The starting design is a nanobody directed at a DUF559 domain-containing protein from Enterovirga sp. DB1703. All structures and binding effects described here come from computation, and none is an experimental result.

Target sequence: MTRHEVKVWNWIREVLVPLGFHFRRQVPIGRYVVDFACLKQRLIVELDGEQHGRDPAIEAADRERDRLLSREGYQVLRFTNQDVDRRKIVVLDTILAALRGEWSARNPASPDVRSPYNRAN

Starting binder: QVQLQESGGGLVQPGGSLRLSCAASGFTFSDSSNRWYRQAPGEEREFVAFITSDGGKTNYADSVKGRFTISRDNGKNTLYLQMNSLKPEDTAVYFCVALHEGLSYSWGQGTQVTVSS

The two are predicted to dock like this:
């Protein structure tokens, strides 16, 4: 696991697991392996590298992956390493809001979880 | 020390309105998304409304959509819930809820809302 995956896993264990949300790491779902999943709530948490000049083909593959996971009933939250380093409370609050049904990444009006600072009205 | 203090509850007739306030201190309010929850007697606590830290996005329980409005004033460290067209089923203790730097939810003590003829 990367340094950032270790951080997020520790936060999940310290905060989310005691609240009754069971997460697994490196979870096979279909043909994909996801960083973290709460299978009961059908929530996936992925850590992407810093968003800088990503190949359009990689972005298209990510969109297709997300469509397939969504058809299986999963909600996918993506965070950058910068989000993890600088915005711990926002990352955890976004995950908790999704787990508790307070917010959904599948709702077009939901916050932009890839950039906590770029929240559309 | 994290403090959340609700106010504005009371007795109101069906169809009436109330505005709840929650004064926050002891944490960085402007970095936290905030919520209202409610609990009727003998029931579990129920989600009511959610607002992002900058106030840019909101979400509501289906039972209150179109009637309740969550808002915030980061300059005053205050969360609001405007409740219109109140119904007897809205009777509950209302709590404001925040996640702070200690990574746990802090709950206010609650304010009673009673909707009755």

Residues are numbered sequentially along each chain, without an antibody numbering scheme. The binder sits against a target helix and the loop after it. Its Arg35 forms salt bridges with target Asp93 and Glu102, while its Tyr37, Phe47, Phe50 and Asn59 also gather around Glu102. In CDR3, binder Leu99, Leu103 and Tyr105 cover a largely nonpolar stretch of the target. Each variant is compared with the parent sequence, meaning the best design so far.

Q: What happens with tryptophan in place of binder Tyr105?

A: The variant is predicted to bind worse. Tyr105 in CDR3 rests against target Leu96 and Arg100, whereas the tryptophan variant has no dependable pose. The larger ring may fit poorly, but there are no new contacts to confirm this.

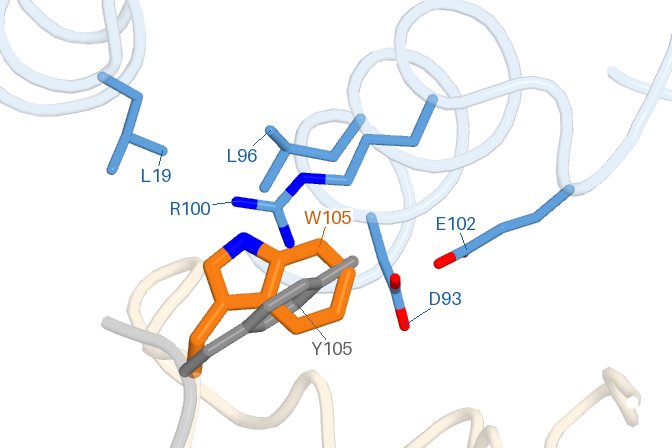
Tryptophan in place of Tyr105, laid onto the parent's pose near target Leu96 and Arg100, with the old side chain gray, the new one orange and target residues blue. In every panel, a dashed line is a polar contact in that particular model; the text counts only contacts that most of the models share.

Q: What about histidine in place of binder Asp31, aspartate in place of Thr52 and aspartate in place of Glu101, together?

A: Computed binding goes down. In the parent, Asp31 grazes target Arg87, Ile89 and Val90, Glu101 grazes Ile89, and Thr52 has no regular partner. The variant cannot be placed reliably, and no single replacement can be blamed.

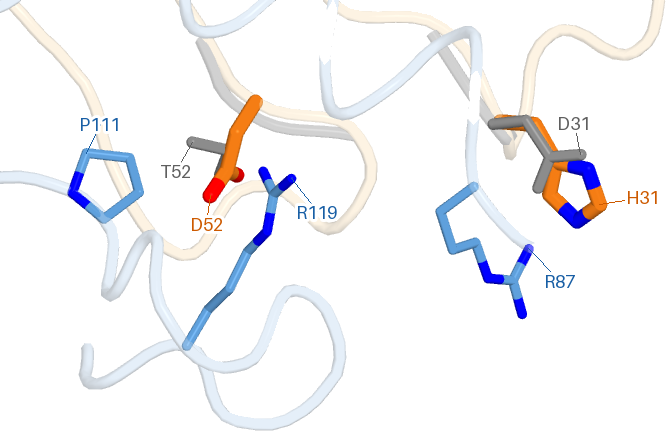
The replacements at 31 and 52, laid onto the parent's pose, with target Arg87, Pro111 and Arg119.

Q: How does aspartate fare in place of binder Ser33?

A: It is computed to be unfavorable. Ser33 in CDR1 makes a backbone hydrogen bond to target Asp93, while the variant's pose is uncertain. Repulsion between two neighboring carboxylates is a plausible cause.

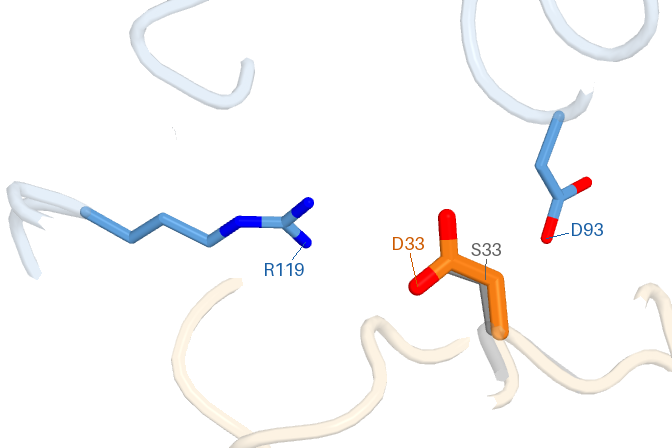
Aspartate in place of Ser33, laid onto the parent's pose, with target Asp93 and Arg119.

Q: What follows from glutamate in place of binder Leu99?

A: The modelled interface deteriorates. Leu99 in CDR3 lies against target Leu92, Asp93 and Leu96, and with glutamate no trustworthy pose emerges. A negative charge probably suits neither the leucines nor the aspartate.

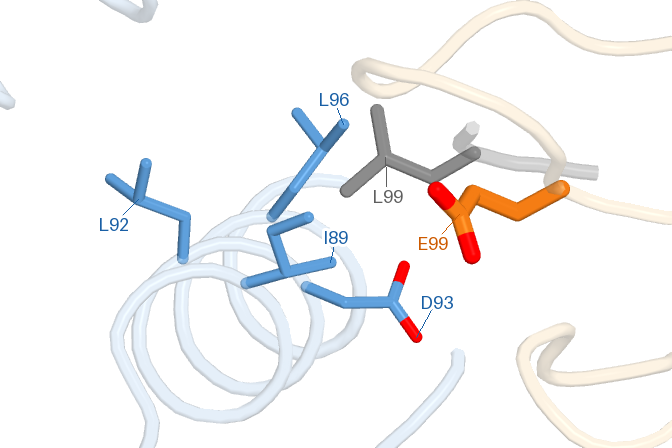
Glutamate in place of Leu99, with target Ile89, Leu92, Asp93 and Leu96.

Q: What does tyrosine do in place of binder Ser53?

A: It is predicted to boost binding. Ser53 in CDR2 has no lasting contact, but tyrosine reaches target Arg87 and Val90, and binder Tyr37 gains a hydrogen bond to target Arg100. An aromatic ring can lie along an arginine and cover a valine, which likely explains the gain. Tyr53 joins the parent sequence.

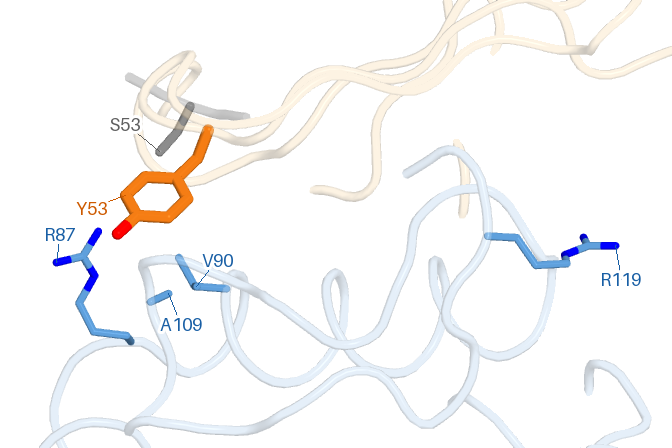
Tyrosine in place of Ser53, with target Arg87 and Val90.

Q: And phenylalanine in place of binder Leu99?

A: Computed binding goes up sharply. In this parent, leucine contacts target Leu92 and Asp93; phenylalanine keeps both and adds Val15, Ile89 and Leu96. Binder Asp31 also gains a salt bridge to target Arg87. The broad ring appears to fill this hydrophobic patch more fully, and Phe99 is carried forward.

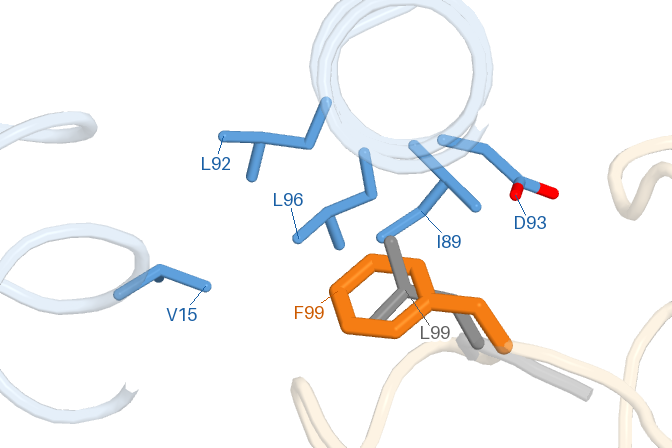
Phenylalanine in place of Leu99, with target Val15, Ile89, Leu92, Asp93 and Leu96.

Q: What is the effect of alanine in place of binder Phe99?

A: The variant is predicted to bind far worse. Alanine retains only the contact with target Asp93, and the pose shifts. Binder Ser33 and Tyr37 lose their hydrogen bonds to target Asp93 and Arg100, respectively, although Asn59 and Leu103 pick up contacts. Nonpolar bulk at 99 seems to hold the binder in position.

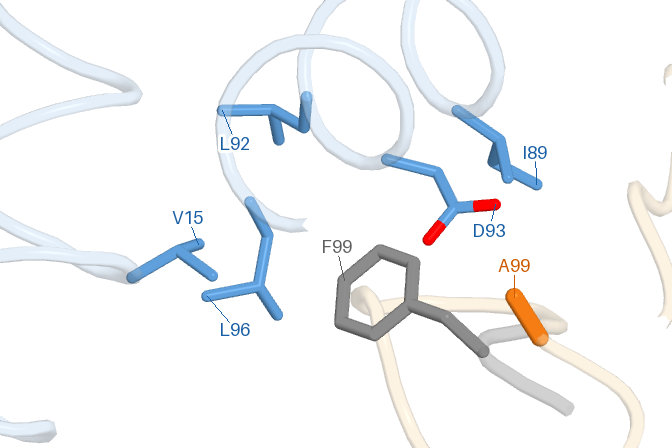
Alanine in place of Phe99, with target Val15, Ile89, Leu92, Asp93 and Leu96.

Q: How does the design respond to phenylalanine in place of binder Ser32?

A: The replacement is predicted to diminish binding. Serine only brushes target Ile89 and Asp93, while the ring presses against Ile89 and binder Ser33 gains a hydrogen bond to Asp93. However, the salt bridge to target Arg87 disappears, as do the contacts of binder Tyr53 with Val90 and Phe99 with Val15. The ring may win its contact by displacing more useful ones.

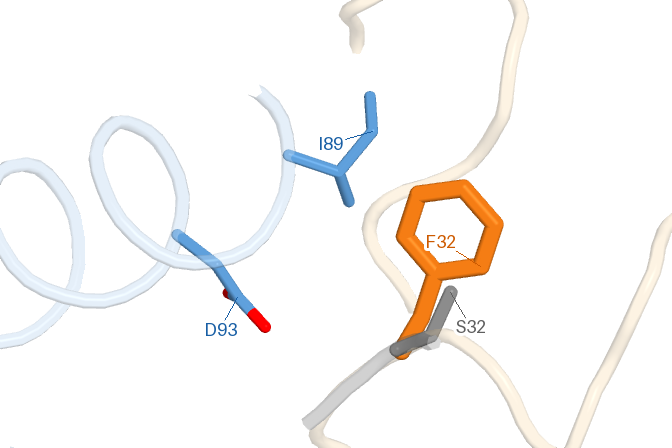
Phenylalanine in place of Ser32, with target Ile89 and Asp93.

Q: What comes of combining asparagine in place of binder Ser33, serine in place of Lys57 and threonine in place of His100?

A: The modelled interface improves. Where Ser33 has a backbone hydrogen bond to target Asp93, Asn33 hydrogen-bonds to both Asp93 and Thr94. Ser57 hydrogen-bonds to target Trp103, which lysine only skims, and position 100 stays marginal beside target Ile89. Binder Leu103 gains contact with target Lys88, though Phe99 loses Val15, Ile89 and Leu92. The new hydrogen bonds may outweigh that loss, but credit cannot be divided. All three replacements enter the parent sequence.

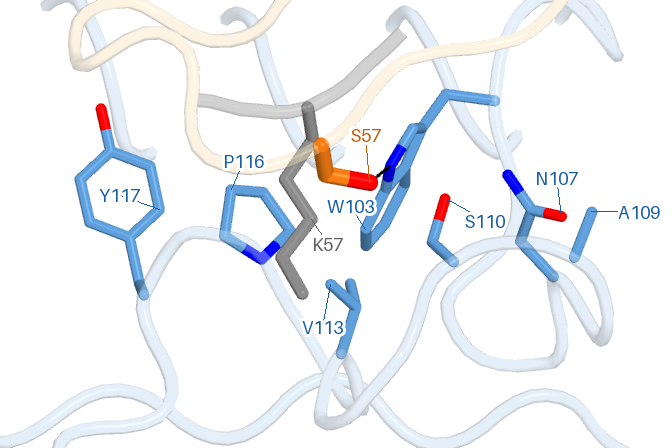
Serine in place of Lys57, with target Trp103, Pro116 and nearby residues.

Q: What happens with asparagine in place of binder Ser32?

A: Predicted binding is about the same. Both residues only just reach target Ile89 and Val90, so a modest polar side chain seems tolerated here without adding anything. Ser32 stays.

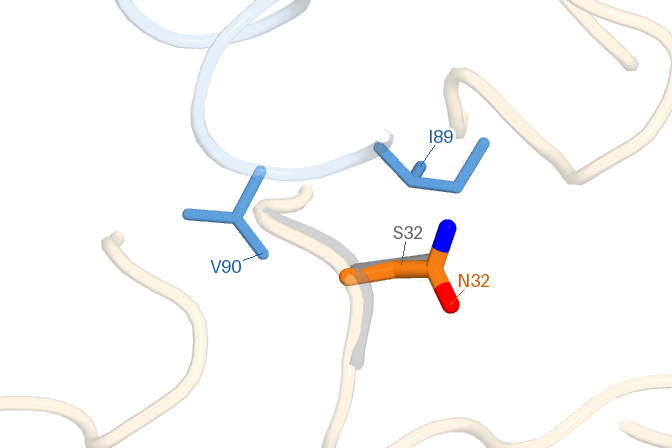
Asparagine in place of Ser32, with target Ile89 and Val90.

Q: What about tyrosine in place of binder Phe50?

A: This is computed to be unfavorable. Phe50 in CDR2 sits against target Ala97, Glu102 and Trp103, but tyrosine keeps only Ala97, even as binder Asn59 gains a hydrogen bond to target Asn107. The added hydroxyl may be hard to accommodate here.

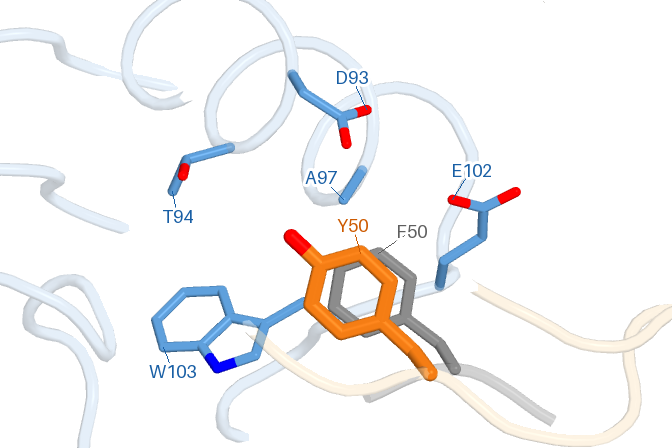
Tyrosine in place of Phe50, with target Ala97, Glu102 and Trp103.

Q: How does glutamate fare in place of binder Asp31?

A: The modelled interface is essentially unchanged. Either acid forms the salt bridge with target Arg87, suggesting that charge matters more than length. The parent keeps Asp31.

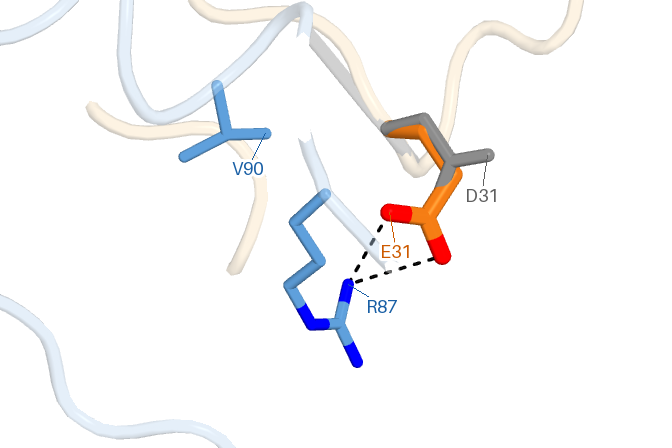
Glutamate in place of Asp31, with target Arg87 and Val90.

Q: What follows from tyrosine in place of binder Phe50, phenylalanine in place of Ser57 and glycine in place of Asn59?

A: Computed binding goes down steeply. Tyr50 loses contact with target Glu102, and Phe57 trades the hydrogen bond to target Trp103 for contacts with Arg114, Ser115 and Pro116. Gly59 gives up asparagine's hydrogen bond to the Glu102 backbone and its contact with Trp103. Binder Tyr37 also loses packing against Glu102, though Phe99 regains target Ile89 and Leu92. A looser hold on this loop is the likely cost. Tyr50 is unfavorable alone, but the other two replacements cannot be judged separately.

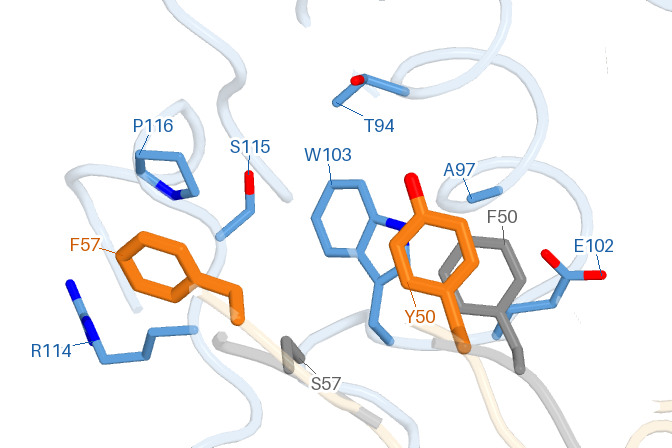
The replacements at 50 and 57, with target Ala97, Glu102, Trp103, Arg114, Ser115 and Pro116.

Q: What does histidine do in place of binder Leu103?

A: It makes little difference to computed binding. Leucine in CDR3 contacts target Val15 and Lys88, and histidine keeps only Val15, so the lysine contact appears dispensable. Leu103 remains.

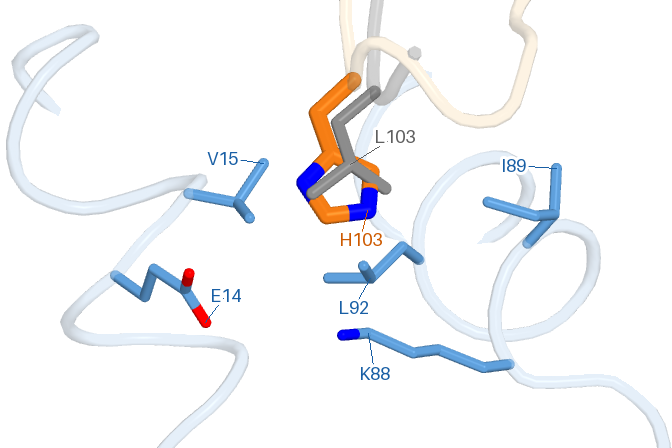
Histidine in place of Leu103, with target Val15 and Lys88.

Q: And glutamate in place of binder Asn59?

A: Predicted binding holds roughly level. The hydrogen bond to the backbone of target Glu102 is lost, but glutamate still lies against Glu102 and Trp103. That packing may matter more than the bond. The parent retains Asn59.

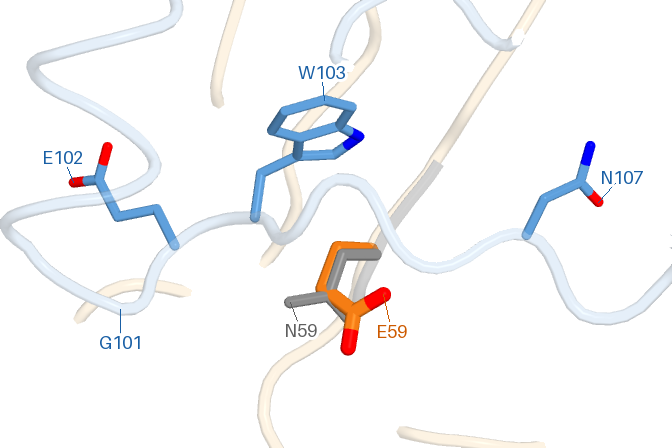
Glutamate in place of Asn59, with target Glu102 and Trp103.

Q: What comes of proline in place of binder Arg35, aspartate in place of Gly56 and histidine in place of Asn59?

A: Together they are predicted to diminish binding greatly. Pro35 loses arginine's salt bridges to target Asp93 and Glu102. Position 56 has no consistent partner either way, and His59 keeps the packing against Glu102 and Trp103 without the hydrogen bond. A few contacts gained elsewhere do not compensate. The lost salt bridges are the likeliest cause, and proline may also distort the strand, but this variant isolates neither effect.

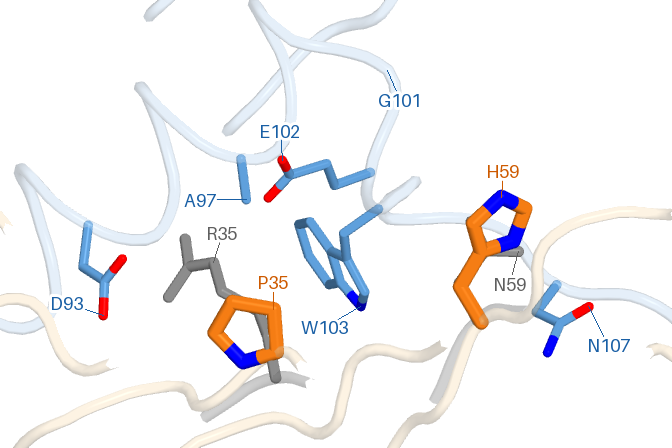
The replacements at 35 and 59, with target Asp93, Glu102 and Trp103.

The best design overall carries Asn33, Tyr53, Ser57, Phe99 and Thr100. It has a confidently modelled interface and is predicted to bind far better than the starting design.

Final binder: QVQLQESGGGLVQPGGSLRLSCAASGFTFSDSNNRWYRQAPGEEREFVAFITYDGGSTNYADSVKGRFTISRDNGKNTLYLQMNSLKPEDTAVYFCVAFTEGLSYSWGQGTQVTVSS

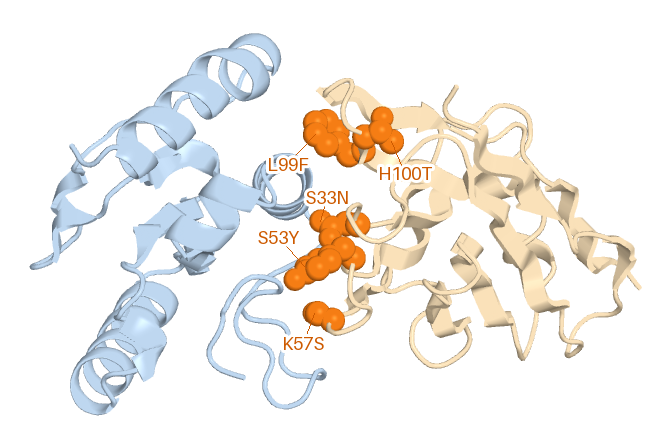
The whole final complex, with the target pale blue, the binder pale orange and side chains that differ from the start as orange spheres.

Against this target, the predictions favor a large nonpolar side chain at binder position 99, near target Leu96, and an aromatic one at 53, against Arg87 and Val90. They favor keeping binder Arg35 between target Asp93 and Glu102, Phe50 against Ala97 and Trp103, and an acid at 31 facing Arg87. Neutral hydrogen-bonding residues at binder positions 33 and 57 look suitable, though they are supported only as part of a combination, while 59 and 103 allow some variation. The predictions argue against acids at binder positions 33 and 99 near target Asp93, alanine at 99, a bulky ring at 32, tyrosine at 50 and tryptophan at 105.